Designing a minibinder against 1,4-dihydroxy-2-naphthoyl-CoA hydrolase

The binder covered a short loop between two strands of the target, together with a neighbouring loop and one side of a helix. This surface, on 1,4-dihydroxy-2-naphthoyl-CoA hydrolase from Planctomycetaceae, offered exposed backbone and a small hydrophobic patch bordered by charged side chains.

Target sequence: MTEPFVTHRRVEFSDTDMAGIVHFAKFYHYMESAEAEYFRSLGMTLANRVSHGPSYGWPRVSTSCNYKAPAYFEDVLELRMWVERVGVKSLSLIFEFWREELHLATGKVKCAYCKFVPGEPIKSLEIPQKWVTEFEKIQYPFN

The starting minibinder, 64 residues long: SEPEKAIEKLLSDPEVQKFAKELYEETGSLNKVMKEFYKEYLKNYNYEEVLDPMEDALEEFFFG

The two are predicted to dock like this:
């Protein structure tokens, strides 16, 4: 019913070991890139960078990935991303990695909307309602 | 902390649990449940003071 955000990644030589298998940690980079693409599609950014004053971003609270099958050099991975849940300050994302009909891995990223002021502790912020509304359109349909 | 203890005590109360569960069933929105929970039970605190402990506690309550 709910369609995921979909993007693709070709496995590059630098992503793999001597056997041509993608290093497990690279999946986290793939998830981060997909999240950034999704945010850009909504007119958002994972972080703004300024030389002074407050900055805003989505630091990671937790991440995990469970692997079912290896990904190989030259594979084109289909990443399917949904919102698992959205709180007041946090966003939990779930990603499925596919090669054609084969489900290779499932990953999760929890991040929180935060304000950064130099010299002060990082502070969680309420997610603006306009973004909550968008996130709730793409909720994960499977239990 | 005081907010954390207050929230923990609230979520041990069956009537508070019922409020949260029924609202989640009705809305399908954790975000809305959290906002209504604040309005119903935590208005005596600054929102900024309780945002983190409230979300952490409700997240654990529903999905822990």
């Amino acid at each position: 019913m709910t369609e995921p955000f979909v993007t693709h990644r070709r496995v590059e030589f630098s992503d793999t070991d001597m056997a041509g298998i993608v290093h497990f940690a690279k999946f986290y980079h793939y998830m981060e890139s997909a999240e950034a693409e999704y945010f850009r599609s909504l007119g958002m950014t994972l972080a703004n960078r300024v030389s002074h004053g407050p900055s805003y971003g989505w630091p990671r609270v937790s991440t995990s990935c469970n692997y079912k099958a290896p990904a190989y050099f030259e594979d084109v991975l289909e990443l399917r991303m949904w919102v698992e849940r959205v709180g007041v300050k946090s966003l939990s994302l779930i990603f499925e990695f596919w090669r054609e009909e084969l489900h290779l891995a499932t990953g999760k990223v929890k991040c929180a909307y935060c304000k950064f002021v130099p010299g002060e502790p990082i502070k969680s912020l309420e997610i603006p309602q306009k973004w909550v509304t968008e996130f709730e359109k793409i909720q994960y349909p499977f239990n | 902390s005081e907010p954390e203890k207050a929230i923990e005590k609230l979520l041990s109360d069956p009537e508070v649990q019922k409020f949260a569960k029924e609202l989640y069933e009705e809305t399908g929105s954790l975000n809305k449940v959290m906002k209504e929970f604040y309005k119903e039970y935590l208005k005596n605190y600054n929102y900024e003071e309780v945002l983190d402990p409230m979300e952490d506690a409700l997240e654990e309550f529903f999905f822990g």

On the target, the central loop ran through Gly87, Val88 and Lys89, the neighbouring loop spanned Lys123 to Glu126, and the helix supplied Gln129, Val132 and Glu136. The binder met them mainly with its third and fourth helices. Every residue numbered 85 or higher here belongs to the target. All structures and binding outcomes came from prediction, and none was measured.

The first step changed the binder's lysine 9 to glutamate and leucine 30 to phenylalanine. Lys9 had no lasting contact with the target, while Leu30 rested on Gly87. The prediction for the pair: a worse binder. Phe30 reached Arg85 as well as Gly87, but the binder's Asp52 lost its hydrogen bond to Ser124, and Glu55 lost some packing against the central loop. Neither edit could be blamed alone, and both were dropped.

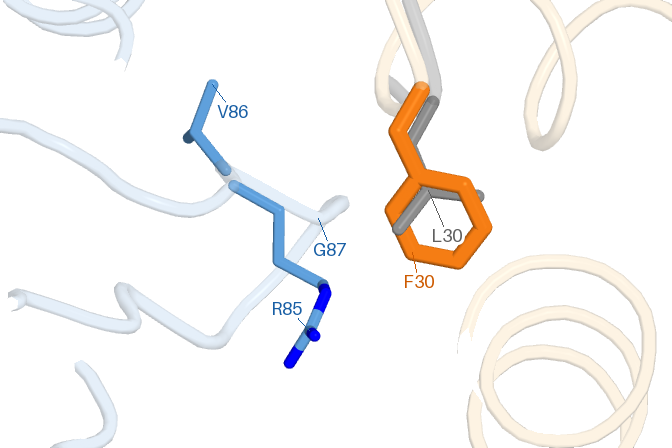
Leucine 30 to phenylalanine, with the old side chain in gray, the new one in orange, and target Arg85, Val86 and Gly87 in blue. The close-ups each come from a single predicted structure, whose polar contacts are dashed; the text counts only contacts that most of the models share.

Next came glutamate 55 to serine. Glu55 lay against the target's central loop, hydrogen bonding to the backbone of Val88, Lys89 and Ser90 and to the Ser90 side chain. The serine form was predicted to grip the target far less tightly, and it could not be placed reliably. A carboxylate can accept hydrogen bonds from several backbone amides at once, which a short, neutral serine probably could not reproduce.

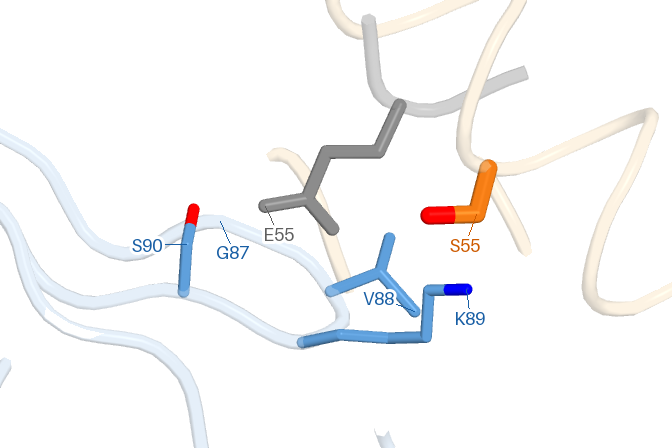
Glutamate 55 to serine, beside target Gly87, Val88, Lys89 and Ser90.

The third step combined glycine 28 to serine, methionine 34 to histidine, tyrosine 47 to tryptophan and leucine 51 to lysine. Gly28 grazed the target's Gln139. The others surrounded Val88, with Met34 also touching Gly87, Tyr47 touching Glu126, and Leu51 touching Lys89 and Leu125. Given these edits, the variant was expected to fall far short of the starting design in binding. No dependable arrangement emerged, perhaps because histidine and lysine made a poor cover for a hydrophobic valine.

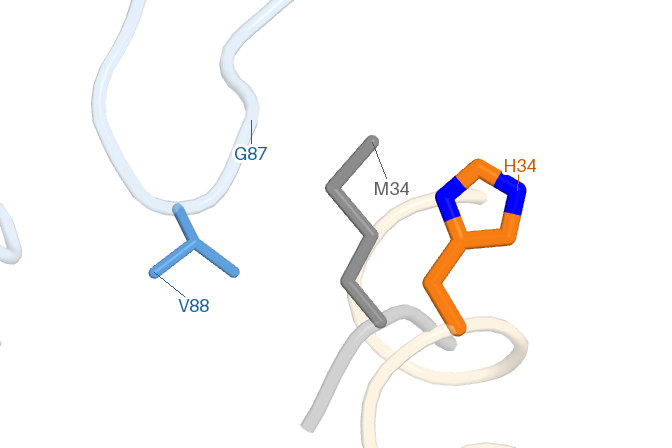
Methionine 34 to histidine near target Gly87 and Val88, with the variant overlaid on the earlier pose.

Glutamate 48 to isoleucine was then paired with glutamate 55 to lysine. Glu48 formed a salt bridge with the target's Lys123, and Glu55 held the loop backbone. Judged against the starting design, the pair conferred greatly diminished predicted binding, with no trustworthy pose. Lysine cannot accept hydrogen bonds from amides, and its charge may have been unwelcome beside Lys89, though the missing salt bridge could also have mattered.

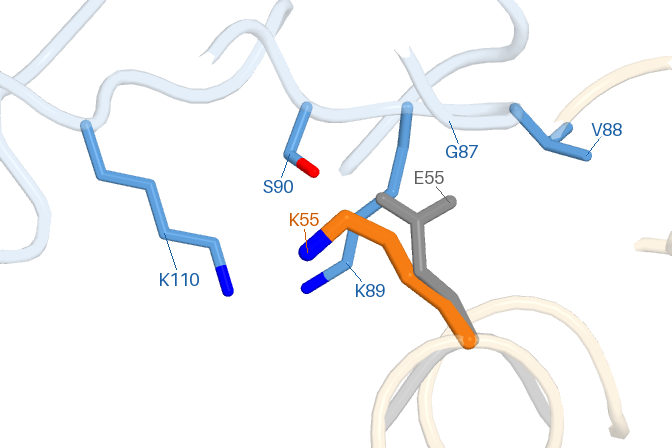
Glutamate 55 to lysine, overlaid on the earlier pose near target Gly87 through Ser90 and Lys110.

The fifth step changed lysine 35 to glutamate, aspartate 52 to valine, glutamate 55 to lysine and phenylalanine 63 to leucine. Lys35 had bonded to the target's Glu126 and Gln129, Asp52 to Lys89 and Ser124, and Glu55 to the loop, while Phe63 leaned on Arg85. The modelled effect on the binder's hold: much looser. Its position was too uncertain to read contacts from, but the two charge reversals plausibly set like charges together.

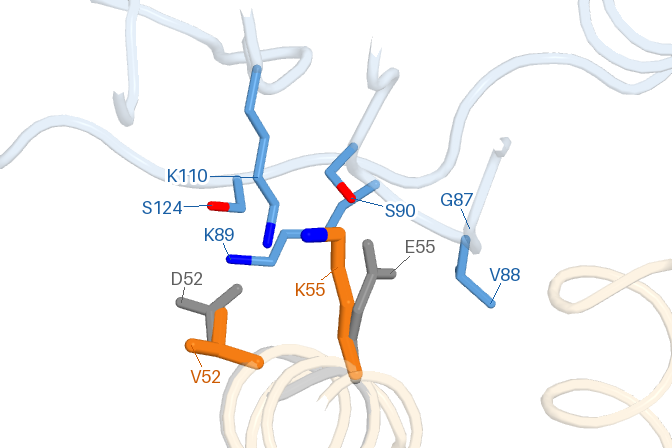
Glutamate 55 to lysine and aspartate 52 to valine, overlaid on the earlier pose near target Lys89, Ser90 and Ser124.

Asparagine 31 to valine came with glutamate 59 to leucine. Asn31 made a backbone-to-backbone hydrogen bond with the target's Val86, bonded to the Gly87 backbone and touched Val132. Glu59 paired with Arg85. The computed result: a far worse binder, without a credible placement. Both replacements were nonpolar, so the loss of side-chain hydrogen bonding and charge pairing was a likely cause.

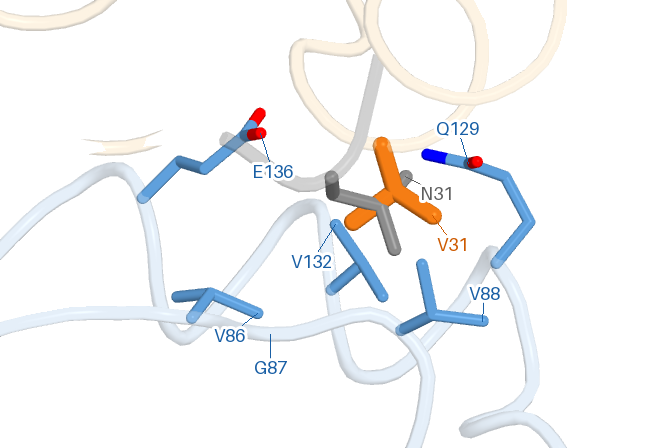
Asparagine 31 to valine, with target Val86, Gly87 and Val132.

The seventh step changed only glutamate 55 to leucine, at the position bonded to the target's loop backbone. The leucine form was predicted to grip far less tightly, and its location on the target was unresolved. Leucine retains much of glutamate's bulk, which suggested that filling the space was insufficient without the carboxylate.

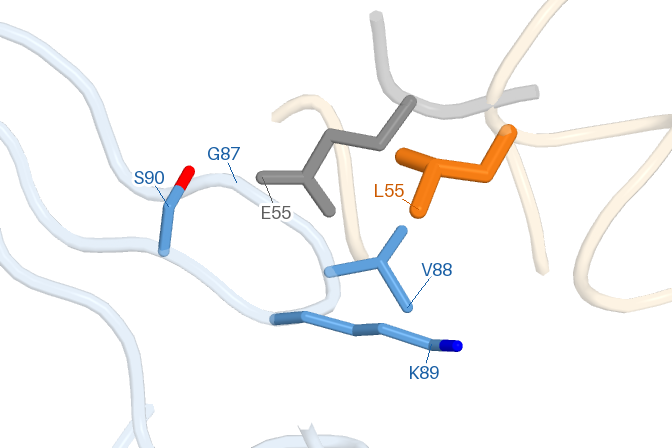
Glutamate 55 to leucine, beside target Gly87 through Ser90.

Then came leucine 30 to isoleucine, asparagine 31 to serine, asparagine 44 to aspartate and aspartate 56 to glutamate. Leu30 and Asn31 sat against the target's Gly87, Asn44 had no regular partner, and Asp56 paired with Lys89. With these edits, the variant was expected to fall well short of the starting design in binding, and it gave no reliable complex. Serine may have been too short to replace Asn31, or the branched isoleucine may have fitted poorly.

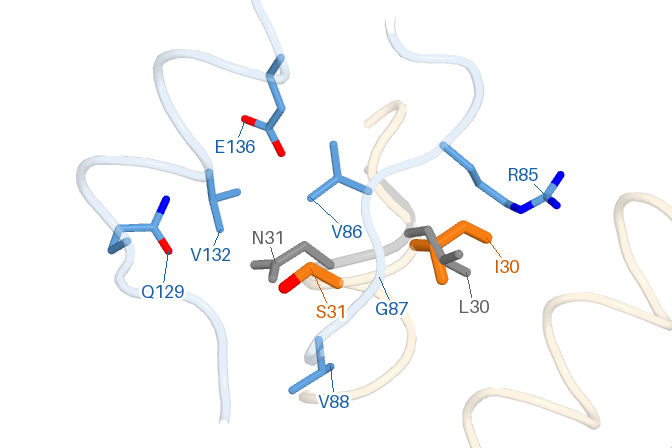
Asparagine 31 to serine and leucine 30 to isoleucine, with target Arg85 through Val88 and Val132.

The ninth step joined leucine 30 to phenylalanine with methionine 34 to isoleucine. Both old residues touched the target's Gly87, and Met34 also covered Val88. Compared with the starting design, the pair conferred improved predicted binding and became the best design so far. The new residues kept the same partners, and the binder's Lys35 now lay against Val88 too, suggesting a snugger fit around the loop. Phe30 had also appeared in the unfavourable first step, so the accompanying edit evidently mattered.

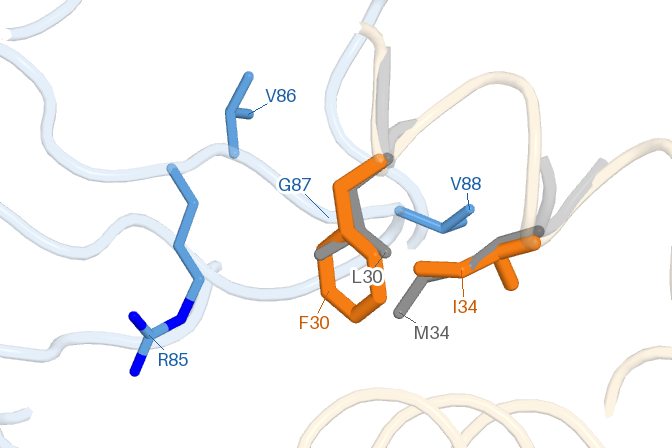
Leucine 30 to phenylalanine and methionine 34 to isoleucine, with target Arg85 through Val88.

On that background came phenylalanine 30 to isoleucine, tyrosine 47 to lysine, aspartate 52 to glutamate and glutamate 59 to aspartate. Phe30 had covered the target's Gly87, and Tyr47 had brushed Val88 and Glu126. Asp52 had bonded to Lys89 and Ser124, and Glu59 to Arg85 and Lys110. The predicted effect on the hold: much looser. Lys47 gained a salt bridge to Glu126, but Glu52 kept only Lys89 and Asp59 only Arg85. Ile30 merely skimmed the target and Ile34 left Gly87, so the losses apparently outweighed the new charge pair.

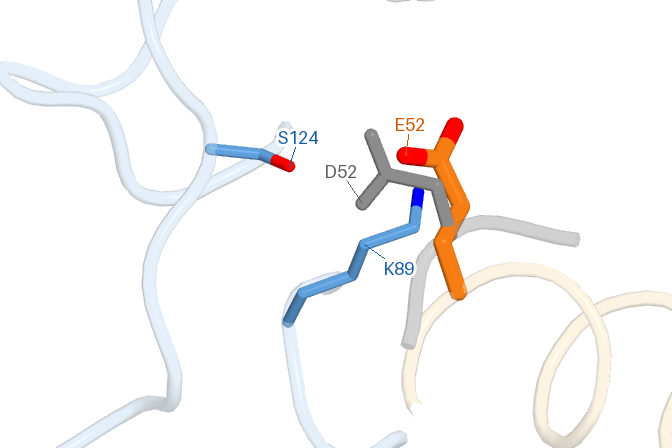
Aspartate 52 to glutamate, with target Lys89 and Ser124.

The eleventh step changed phenylalanine 62 to leucine, at a position in the fourth helix with no persistent target contact. The prediction: a better binder, and the edit was kept. Leu62 had no steady partner either, but the binder's Gly28 backbone gained a hydrogen bond to Gln139 and Phe30 reached Val86. The effect was presumably indirect, and the contacts did not reveal how it arose.

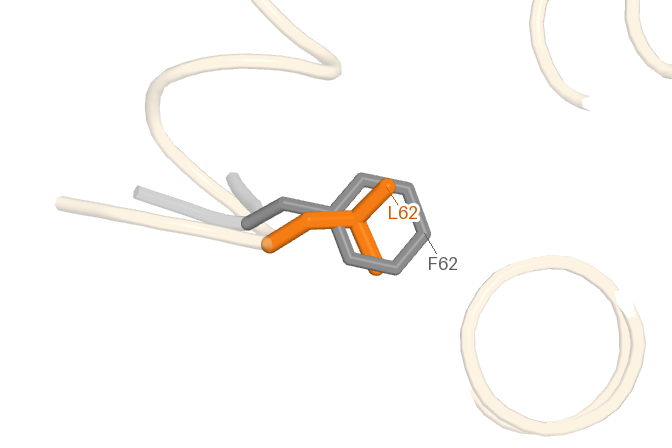
Phenylalanine 62 to leucine, with no target residue near enough to draw.

Glutamate 25 to lysine was next tried with asparagine 31 to tyrosine. Glu25 had no stable target contact, whereas Asn31 held the backbone of Val86 and Gly87. This form was predicted to grip less tightly than the best design so far. Tyr31 kept the main-chain bond to Val86 and added hydrogen bonds to Glu126 and Gln129, but gave up the one to Gly87. The bonds from Gly28 to Gln139 and from Lys35 to Gln129 also disappeared, so the larger ring may have disturbed more than it added.

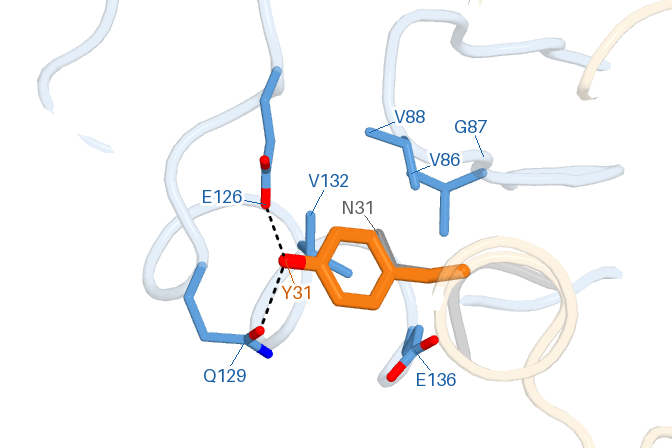
Asparagine 31 to tyrosine, with target Val86, Gly87, Glu126 and Gln129.

The thirteenth step changed glutamate 8 to lysine, glutamate 25 to lysine, leucine 51 to methionine and glutamate 59 to aspartate. Glu8 and Glu25 lacked steady contacts, Leu51 by now touched only the target's Val88, and Glu59 bridged Arg85 and Lys110. Given these edits, the variant was expected to surpass the best design so far in binding, and all four were carried forward. Met51 stretched across Val88, Ser124, Leu125 and Glu126, Asp59 retained both salt bridges, and Tyr47 settled against Glu126, although Asp52 lost its bond to Ser124. The flexible methionine's reach across both loops was a plausible explanation, but it was not tested alone.

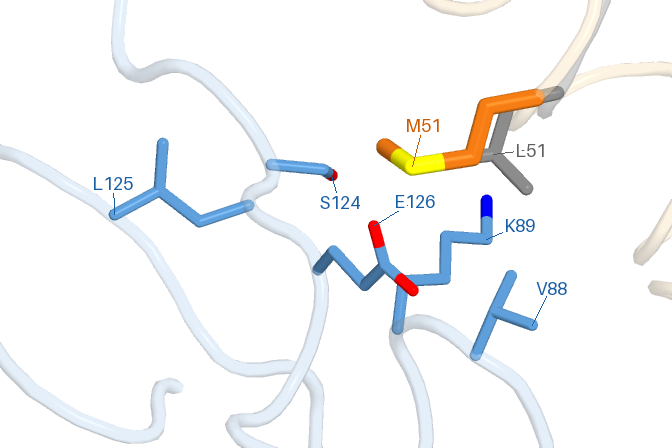
Leucine 51 to methionine, with target Val88, Lys89 and Ser124 through Glu126.

The next edits were glycine 28 to asparagine, serine 29 to lysine, asparagine 31 to aspartate and aspartate 52 to glutamine. Gly28 had bonded to the target's Gln139, Ser29 to Glu136, Asn31 to Val86 and Gly87, and Asp52 to Lys89. Against the best design so far, the set conferred sharply diminished predicted binding and left the pose in doubt. Among several possible causes, aspartate lacks the side-chain amide with which asparagine can donate a hydrogen bond to backbone.

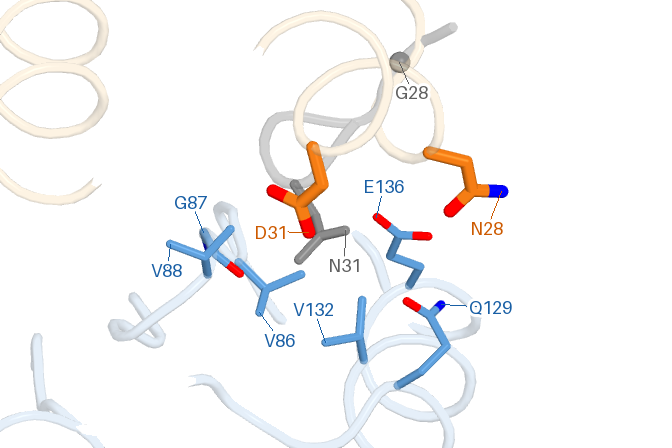
Asparagine 31 to aspartate and glycine 28 to asparagine, overlaid on the earlier pose near target Val86, Gly87 and Glu136.

The fifteenth step changed isoleucine 34 to methionine and methionine 51 to glutamate. Ile34 had covered the target's Gly87 and Val88, and Met51 had spanned Val88 and the neighbouring loop. The computed effect on the hold: far looser. Met34 kept the same partners, but Glu51 paired with Lys89 instead, and Phe30 and Asn31 lost their packing on Gly87. A charge at the hydrophobic patch seemed to have shifted the binder.

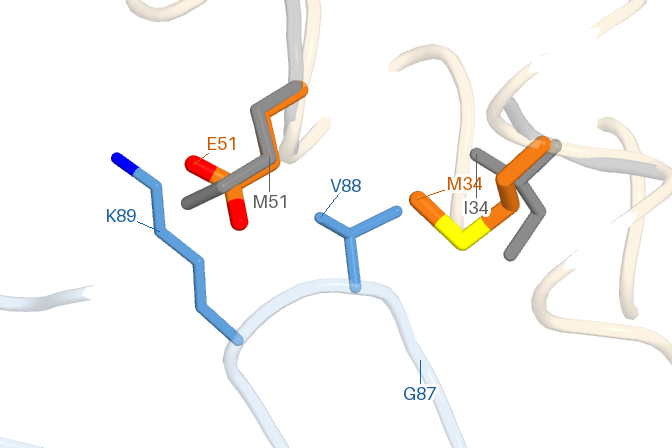
Methionine 51 to glutamate and isoleucine 34 to methionine near target Gly87 through Lys89, with the old binder overlaid on the new pose.

Lysine 35 to tyrosine followed, with aspartate 52 to glutamine, glutamate 55 to arginine and phenylalanine 63 to glutamine. Lys35 had engaged the target's Val88, Glu126 and Gln129, Asp52 had paired with Lys89, Glu55 had held the loop, and Phe63 had touched Arg85. The predicted outcome: a much worse binder, with no convincing placement. Losing Glu55 might have been enough, judging from the single edits there.

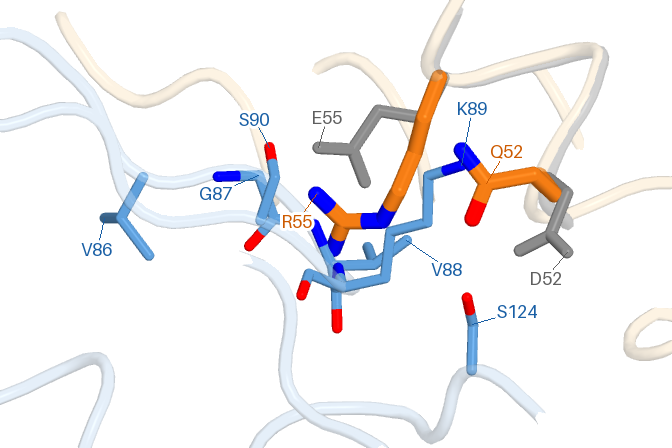
Glutamate 55 to arginine and aspartate 52 to glutamine, overlaid on the earlier pose near target Val86 through Ser90 and Ser124.

The seventeenth step changed lysine 35 to glutamate, methionine 51 to glutamine, glutamate 55 to alanine and aspartate 59 to arginine. Lys35 had paired with the target's Glu126 and Asp59 with Arg85 and Lys110, while Met51 and Glu55 both met Val88. This form was modelled as gripping far less tightly and could not be positioned with confidence. It probably suffered both from charge repulsion and from losing the hydrogen bonds to the loop.

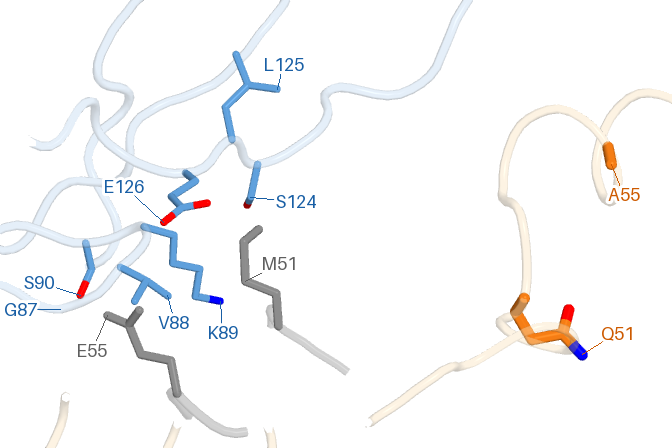
Glutamate 55 to alanine and methionine 51 to glutamine, overlaid on the earlier pose near target Val88, Ser90 and Leu125.

Glutamate 55 to phenylalanine was then tried alone, replacing the side chain bonded to the target's Val88, Lys89 and Ser90. Given this edit, the variant was expected to fall far short of the best design so far in binding. The ring rested on Arg85 and Gly87 without those hydrogen bonds, and Phe30 and Asn31 lost packing on Gly87. New contacts from Tyr47 to Val88 and from Glu48 to Lys89 apparently could not compensate.

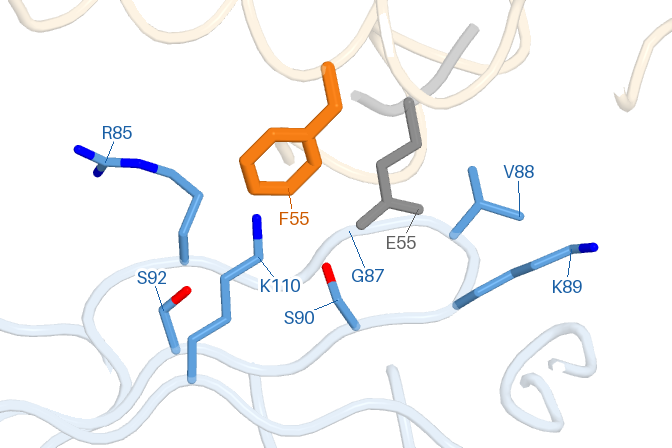
Glutamate 55 to phenylalanine, with target Arg85 and Gly87 through Ser90.

The best design overall came from the thirteenth step and was predicted to bind far better than the start. It differed from it by Lys8, Lys25, Phe30, Ile34, Met51, Asp59 and Leu62.

Final sequence: SEPEKAIKKLLSDPEVQKFAKELYKETGSFNKVIKEFYKEYLKNYNYEEVMDPMEDALDEFLFG

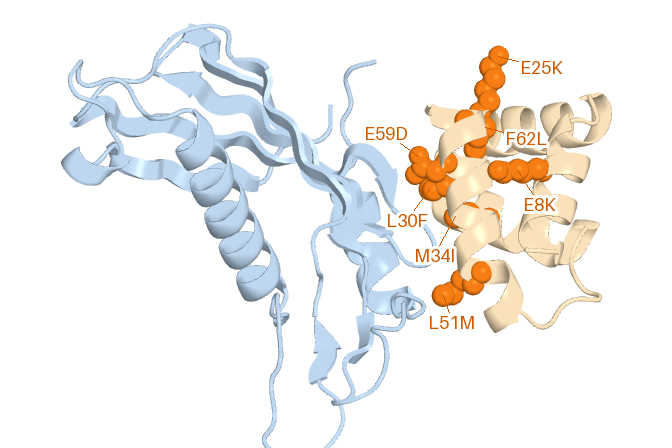
The whole final complex, with the target in pale blue, the binder in pale orange, and side chains that differ from the start as orange spheres.

The predictions favoured, most clearly, a glutamate at binder position 55 to hydrogen bond with the target's backbone from Val88 to Ser90. Serine, leucine and phenylalanine each carried a large predicted cost on their own. Asparagine at 31, bonded to Val86 and Gly87, also seemed preferred, although its replacements always came with other edits. Around these polar anchors, the favoured design placed hydrophobic side chains: Phe30 and Ile34 over Gly87, and Met51 between Val88 and Leu125. Leucine at 62 was preferred to phenylalanine despite having no steady target contact.

At the rim, the predictions favoured complementary charges, with the binder's Lys35 facing Glu126, Asp52 and Asp56 facing Lys89, and an acid at 59 facing Arg85 and Lys110. They argued against variants that reversed the charges at 35 or 59, put a polar or charged side chain at 51, or traded the hydrogen bonds to the target's backbone for extra bulk.